# Side chains at the interface: a nanobody against ribosomal protein L7

The target was the 50S ribosomal protein L7 from Thermus.

Target sequence: MAKHVPIRMCVACRKRRPKGELLRILLMPEGFRLDPTGKLPGRGAYVCPDNPECWTEKKLRRFAGARARALSEALVTLLGGTDGQNTHLPAG

Starting nanobody, numbered sequentially along the chain: QLQLVESGGGLVQAGGSMRLSCAASGSISGYWMGWHRQAPGKQRELVAAIWYGFIDYDDSVKGRFTISRDNTKNTVYLQMNSLKVEDTAVYYCARSKFYDGDGAYWGQGTQVTVSS

The predicted pose of the binder on its target:
């Protein structure tokens, strides 16, 4: 039997998608944590991992405030450059 | 039905290297892809996992093993260097929508044997 797959909304584009298709983010008073495995405790938010427009500072500002630029850079680092070649984090 | 076929296993001397491949009959893009291993009498355990740019390794293989993928070929690789006798196991490829591997598709496995 297929497991129930909760639906979550991307904080950047507002699309509703199965949770397994989204990257979980924990926002904290002074920063953030990217949580690909979903194991970290706390309330999470979600972002599309396959749409670079969702990783822009502009799209993230309402969610992350002053942390939007740092979050954008972290998302680009984690998610950018995965185009079908060897996969490694971009050096920048 | 999605099929995963592992290859590249065999016998290797300790200190040696080996590269495993996992060919999928369908898309791996956007999925968690993982290598697991099972030694005789032990539970199957995660060795390495990859999802977009995120990579996670079991502590016992960090610095020695490298997971990679080619989405255009629907193939995942495991480069194993500095092999130890303790790495002897059947290695399985998995594709899942979830990080914990629930509901995953599994390959049939390929035997890796490291001799001293």

Every structure and every effect on binding described here came from computation, and none was measured.

## 1. Trp32 to Leu and Phe54 to Gln

The first variant changed the binder's Trp32 to Leu in CDR1 and Phe54 to Gln in CDR2, and its predicted affinity was lower. Both rings had rested against the target's Pro36 and Thr37, and without them no reliable binding pose emerged. Lost aromatic surface was a plausible cause, though neither mutation was tested alone. The starting nanobody remained the working design.

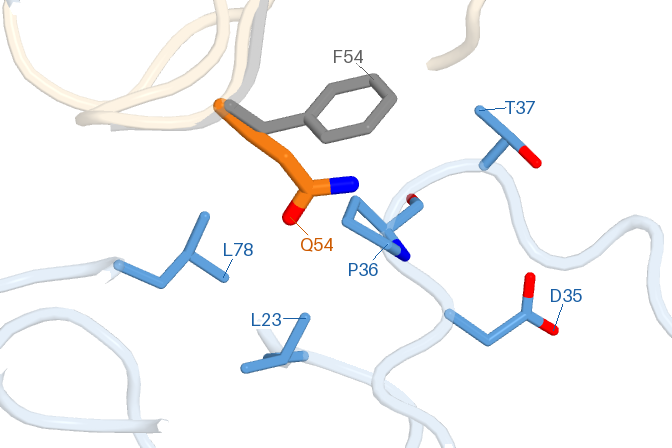
Phe54 to Gln, overlaid on the earlier pose, with the old side chain gray, the new one orange, and target residues including Pro36 and Thr37 blue. In every panel, a dashed line is a polar contact in that particular model; only those that persist from model to model count as bonds in the text.

## 2. Tyr52 to Trp

Changing Tyr52 to Trp in CDR2 was predicted to be damaging. The tyrosine had lain against the target's Pro49 and Leu79. The variant could not be placed with confidence, perhaps because the larger indole fitted that spot poorly.

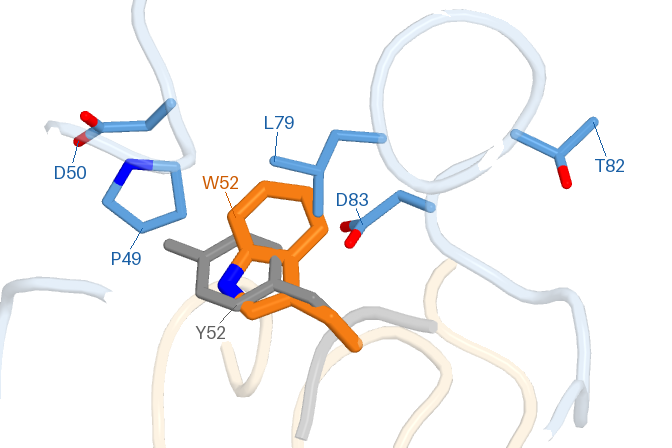
Tyr52 to Trp, beside target Pro49, Leu79 and Asp83.

## 3. Ile55 to Tyr and Lys97 to Asn

With Ile55 to Tyr in CDR2 and Lys97 to Asn in CDR3, the nanobody was predicted to bind more weakly. Ile55 had only grazed the target's Thr87, whereas Lys97 had formed a salt bridge with its Glu21. The new pose was uncertain, and either the lost charge or the added bulk could have been responsible.

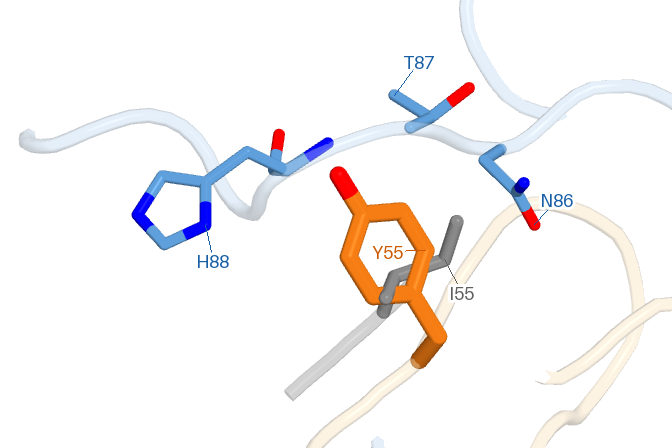
Ile55 to Tyr, near target Asn86, Thr87 and His88.

## 4. Tyr52 to Phe and Tyr99 to Phe

Next came Tyr52 to Phe with Tyr99 to Phe, and predicted affinity was lower. Tyr99, in CDR3, had leaned on the target's Thr37 and Lys39, while Tyr52 met its Pro49 and Leu79. Each mutation removed only a hydroxyl group, yet the pair left no dependable pose.

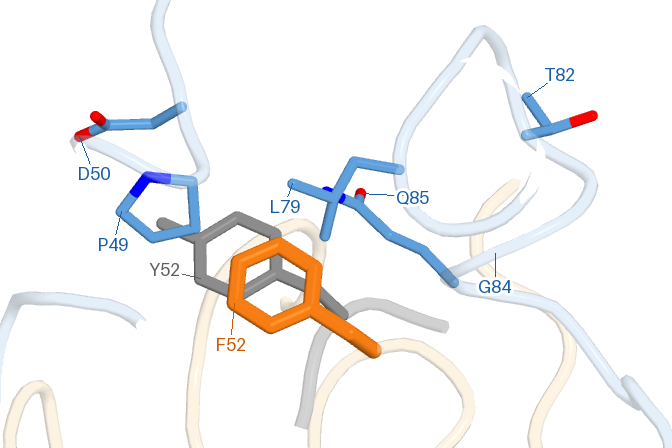
Tyr52 to Phe, with target Pro49, Asp50 and Leu79.

## 5. Tyr52 to Phe

On its own, Tyr52 to Phe was predicted to be damaging. A ring was still available for the target's Pro49 and Leu79, but the complex was poorly defined. This suggested that the hydroxyl mattered, although the starting contacts did not show why.

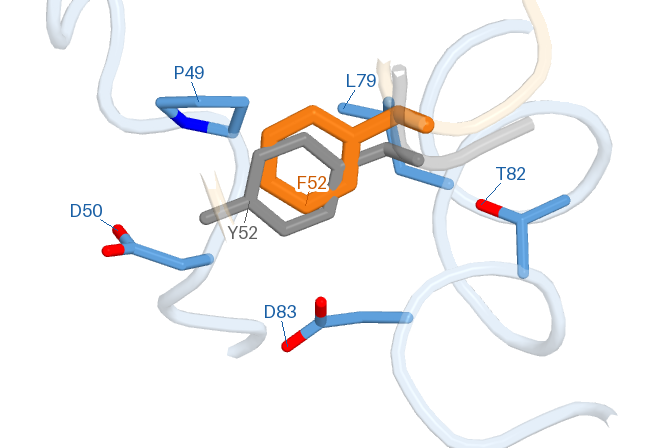
Tyr52 to Phe, among target Pro49, Leu79, Thr82 and Asp83.

## 6. Ile55 to Tyr and Tyr99 to Met

Pairing Ile55 to Tyr with Tyr99 to Met gave weaker predicted binding. A flexible chain replaced the ring that had met the target's Thr37 and Lys39, and a bulkier residue replaced one that had brushed its Thr87. No trustworthy pose resulted, and the two effects could not be separated.

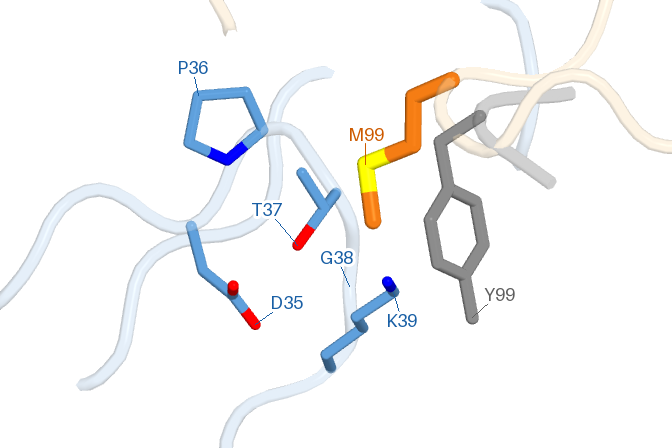
Tyr99 to Met, overlaid on the earlier pose, near target Thr37 and Lys39.

## 7. Trp51 to Ile

Predicted affinity after changing Trp51 to Ile, in CDR2, was lower. The indole had spanned a nonpolar patch made of the target's Leu23, Pro36 and Pro49. Isoleucine kept the hydrophobic character but probably lacked the reach, and the variant found no clear placement.

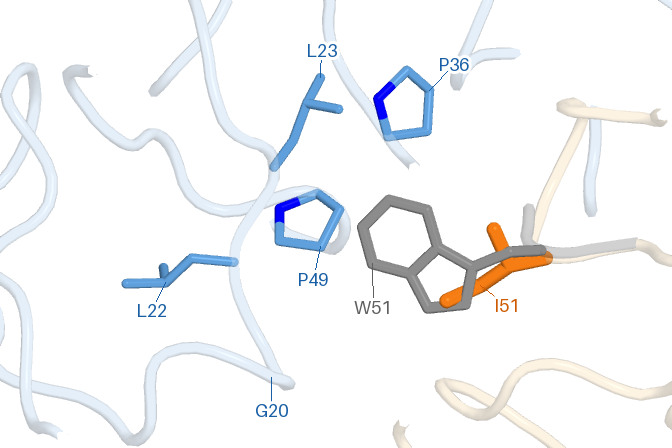
Trp51 to Ile, overlaid on the earlier pose, with target Leu23, Pro36 and Pro49.

## 8. Tyr99 to Arg

The single mutation Tyr99 to Arg was predicted to be damaging. It exchanged the ring lying on the target's Thr37 and Lys39 for a positive side chain. Lost packing or repulsion from that lysine may have contributed, but the pose was too uncertain to tell.

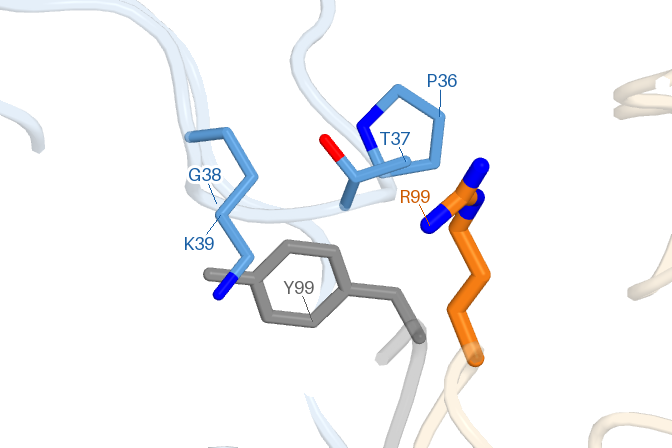
Tyr99 to Arg, beside target Thr37, Gly38 and Lys39.

## 9. Phe98 to Arg

With Phe98 to Arg in CDR3, the nanobody was predicted to bind far more tightly, and this became the working design. Phe98 had touched the target's Val5, while the arginine found no lasting partner. Elsewhere, the binder's Gly53 backbone gained a hydrogen bond to target Thr82, and the binder's Trp32 lost contact with target Thr37. These small changes did not readily explain so large an effect.

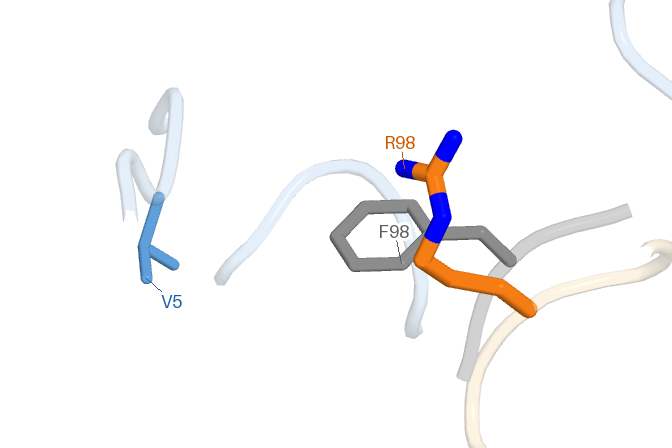
Phe98 to Arg, shown with target Val5.

## 10. Phe54 to Asp

Changing Phe54 to Asp, with Arg98 now in place, was predicted to be severely damaging. The ring had covered the target's Pro36 and Thr37, and the variant had no credible pose. A small charged group, costly to strip of water, was presumably a poor substitute against that surface.

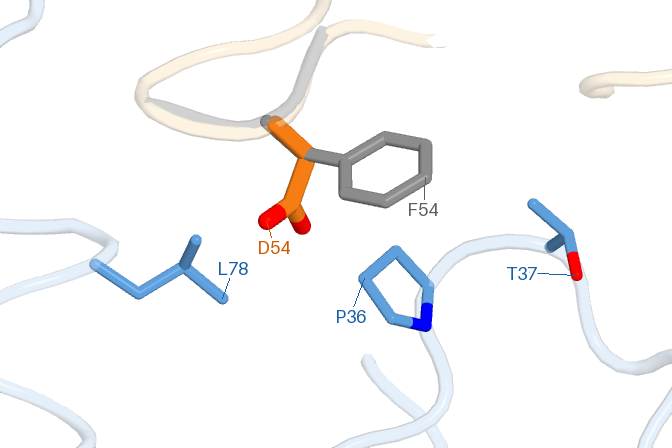
Phe54 to Asp, overlaid on the earlier pose, near target Pro36, Thr37 and Leu78.

## 11. Tyr52 to Phe and Tyr99 to Arg

Combining Tyr52 to Phe and Tyr99 to Arg made predicted affinity much lower. In the working design, Tyr52 touched the target's Pro49, Leu79 and Asp83, and Tyr99 its Thr37 and Lys39. The variant could not be reliably positioned, in keeping with what each mutation had done alone in the starting nanobody.

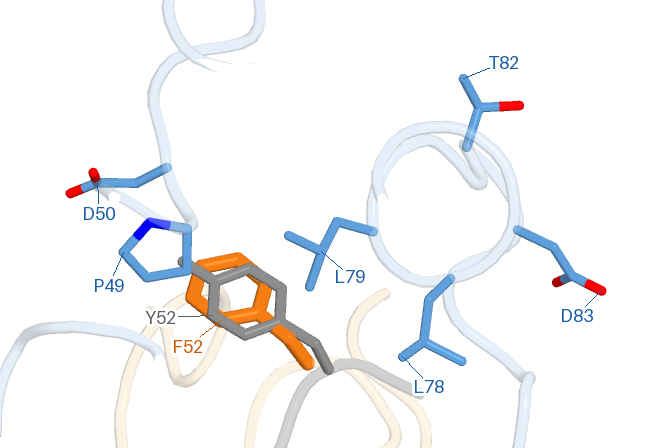
Tyr52 to Phe, next to target Pro49, Leu79 and Asp83.

## 12. Tyr99 to Asp

The variant carrying Tyr99 to Asp was predicted to bind more weakly. Aspartate still touched the target's Thr37 and even formed a salt bridge with its Lys39. Meanwhile, binder Trp32 regained target Thr37, binder Phe54 traded that threonine for target Leu23 and Leu34, and binder Gly53 lost its hydrogen bond to target Thr82. The new charge pair apparently did not repay the missing ring and the rearrangement.

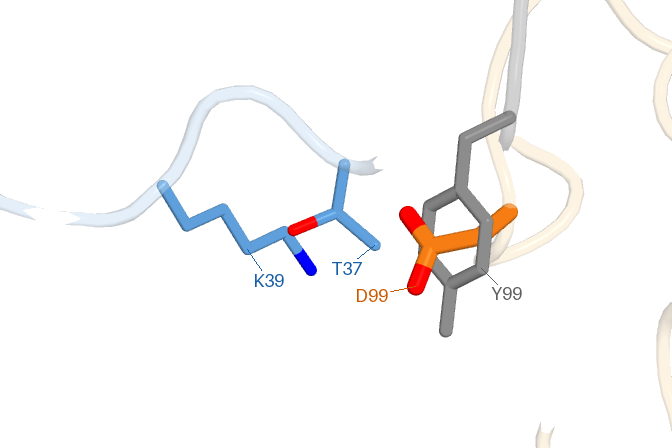
Tyr99 to Asp, with target Thr37 and Lys39.

## 13. Trp51 to Met

Mutating Trp51 to Met was predicted to be very damaging. No convincing complex remained once the indole was taken off the target's Leu23, Pro36 and Pro49. As with isoleucine, the likely lesson was that this patch needed a broad, flat side chain as well as a nonpolar one.

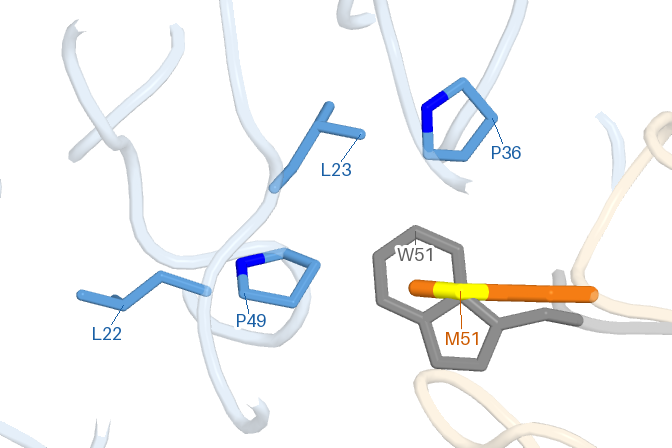
Trp51 to Met, facing target Leu23, Pro36 and Pro49.

## 14. Gly53 to Ala

Gly53 to Ala, in CDR2, was predicted to be advantageous, and it joined Arg98 in the working design. Alanine kept the backbone-to-backbone hydrogen bond with the target's Leu78 and added packing against that residue. The bond to target Thr82 disappeared, while the binder's framework Asn71 gained one to the backbone of target Asp83. The methyl group may have filled a small gap or steadied the loop.

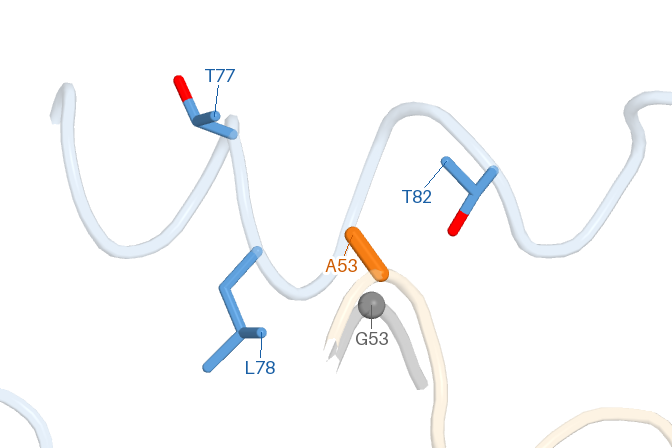
Gly53 to Ala, beside target Thr77, Leu78 and Thr82.

## 15. Tyr52 to Lys and Tyr99 to Thr

For Tyr52 to Lys together with Tyr99 to Thr, predicted affinity was far lower. By now Tyr52 was hydrogen-bonded to the backbone of the target's Pro49 in addition to its packing, which offered a possible role for its hydroxyl. Tyr99 still lay on target Thr37 and Lys39. With both rings gone the pose was unresolved, and neither mutation could be singled out.

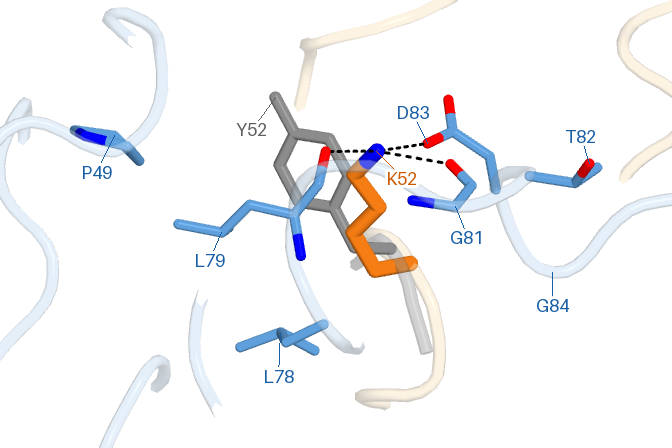
Tyr52 to Lys, among target Pro49, Leu79 and Asp83.

## 16. Ala53 to Phe

Taking Ala53 to Phe gave a nanobody predicted to bind much more weakly. Alanine had sat against the target's Leu78, close enough for their backbones to hydrogen-bond. A site that accepted glycine and favored alanine probably had no room for a phenyl ring, and no firm pose was found.

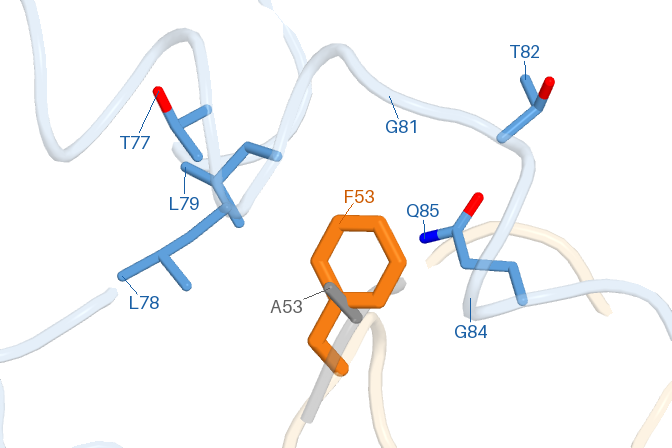
Ala53 to Phe, near target Leu78, Leu79 and Thr82.

## 17. Trp51 to Arg and Tyr99 to Arg

Together, Trp51 to Arg and Tyr99 to Arg were predicted to be highly damaging. Trp51 had contacted the target's Leu23, Pro36, Pro49 and now Leu79, and Tyr99 its Thr37 and Lys39. The new arrangement was unclear, but keeping the old one would have put one positive charge on a nonpolar patch and another beside a lysine.

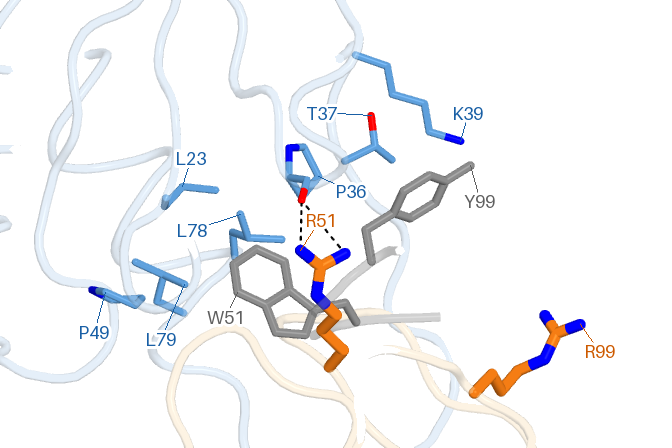
Trp51 to Arg and Tyr99 to Arg, with target Leu23, Pro36, Thr37, Lys39 and Pro49.

## 18. Ser29 to Lys and Arg98 to Thr

With Ser29 to Lys in CDR1 and Arg98 to Thr in CDR3, predicted affinity was higher, and both mutations were kept. Serine had hardly reached the target's Asp83, whereas the longer, positive lysine formed a salt bridge with it. Threonine settled against the target's Gly20, which arginine had only skimmed.

The pose also shifted: the binder's Ser68 and Arg69 lost their contacts with target Thr87, and its Asn71 lost the hydrogen bond to target Asp83. Either mutation, or both, could have supplied the gain.

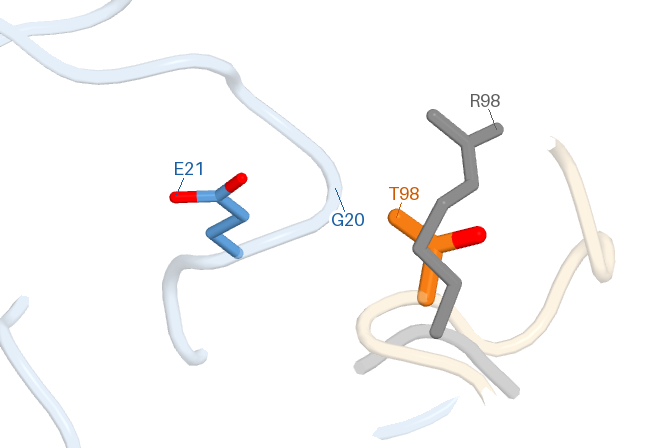
Arg98 to Thr, beside target Gly20 and Glu21.

## The final design and what the target wanted

Variant 18 was the best overall and was predicted to bind far more tightly than the start, with a confidently modelled interface. Its net mutations were Ser29 to Lys, Gly53 to Ala and Phe98 to Thr.

Final sequence: QLQLVESGGGLVQAGGSMRLSCAASGSIKGYWMGWHRQAPGKQRELVAAIWYAFIDYDDSVKGRFTISRDNTKNTVYLQMNSLKVEDTAVYYCARSKTYDGDGAYWGQGTQVTVSS

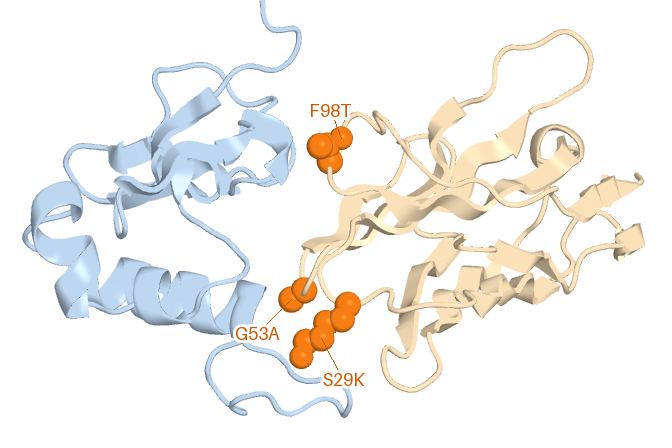
The final complex, with the target pale blue, the binder pale orange, and the side chains that differ from the start as orange spheres.

So what did this target want from a binder? Above all, the predictions favored an aromatic CDR2. Trp51 covered the target's Leu23, Pro36, Pro49 and Leu79. Tyr52 offered a ring to target Pro49 and Leu79, along with a hydrogen bond to the proline's backbone. Phe54 lay on target Pro36 and Thr37, with the binder's Trp32 sharing the proline. Among these rings, position 53 did best with a small alanine against target Leu78.

Around that core, the predictions favored tyrosine at binder position 99, against target Thr37 and Lys39, and a polar residue over phenylalanine at 98. The final model also matched opposite charges, with binder Lys29, Lys97 and Asp100 meeting target Asp83, Glu21 and Lys39 respectively, though none of those pairings was tested in isolation.

The changes to avoid, on these predictions, were shrinking or charging the core aromatics, altering Tyr52 even by a hydroxyl, crowding position 53, and trading Tyr99 for a charged residue, even one that made a salt bridge.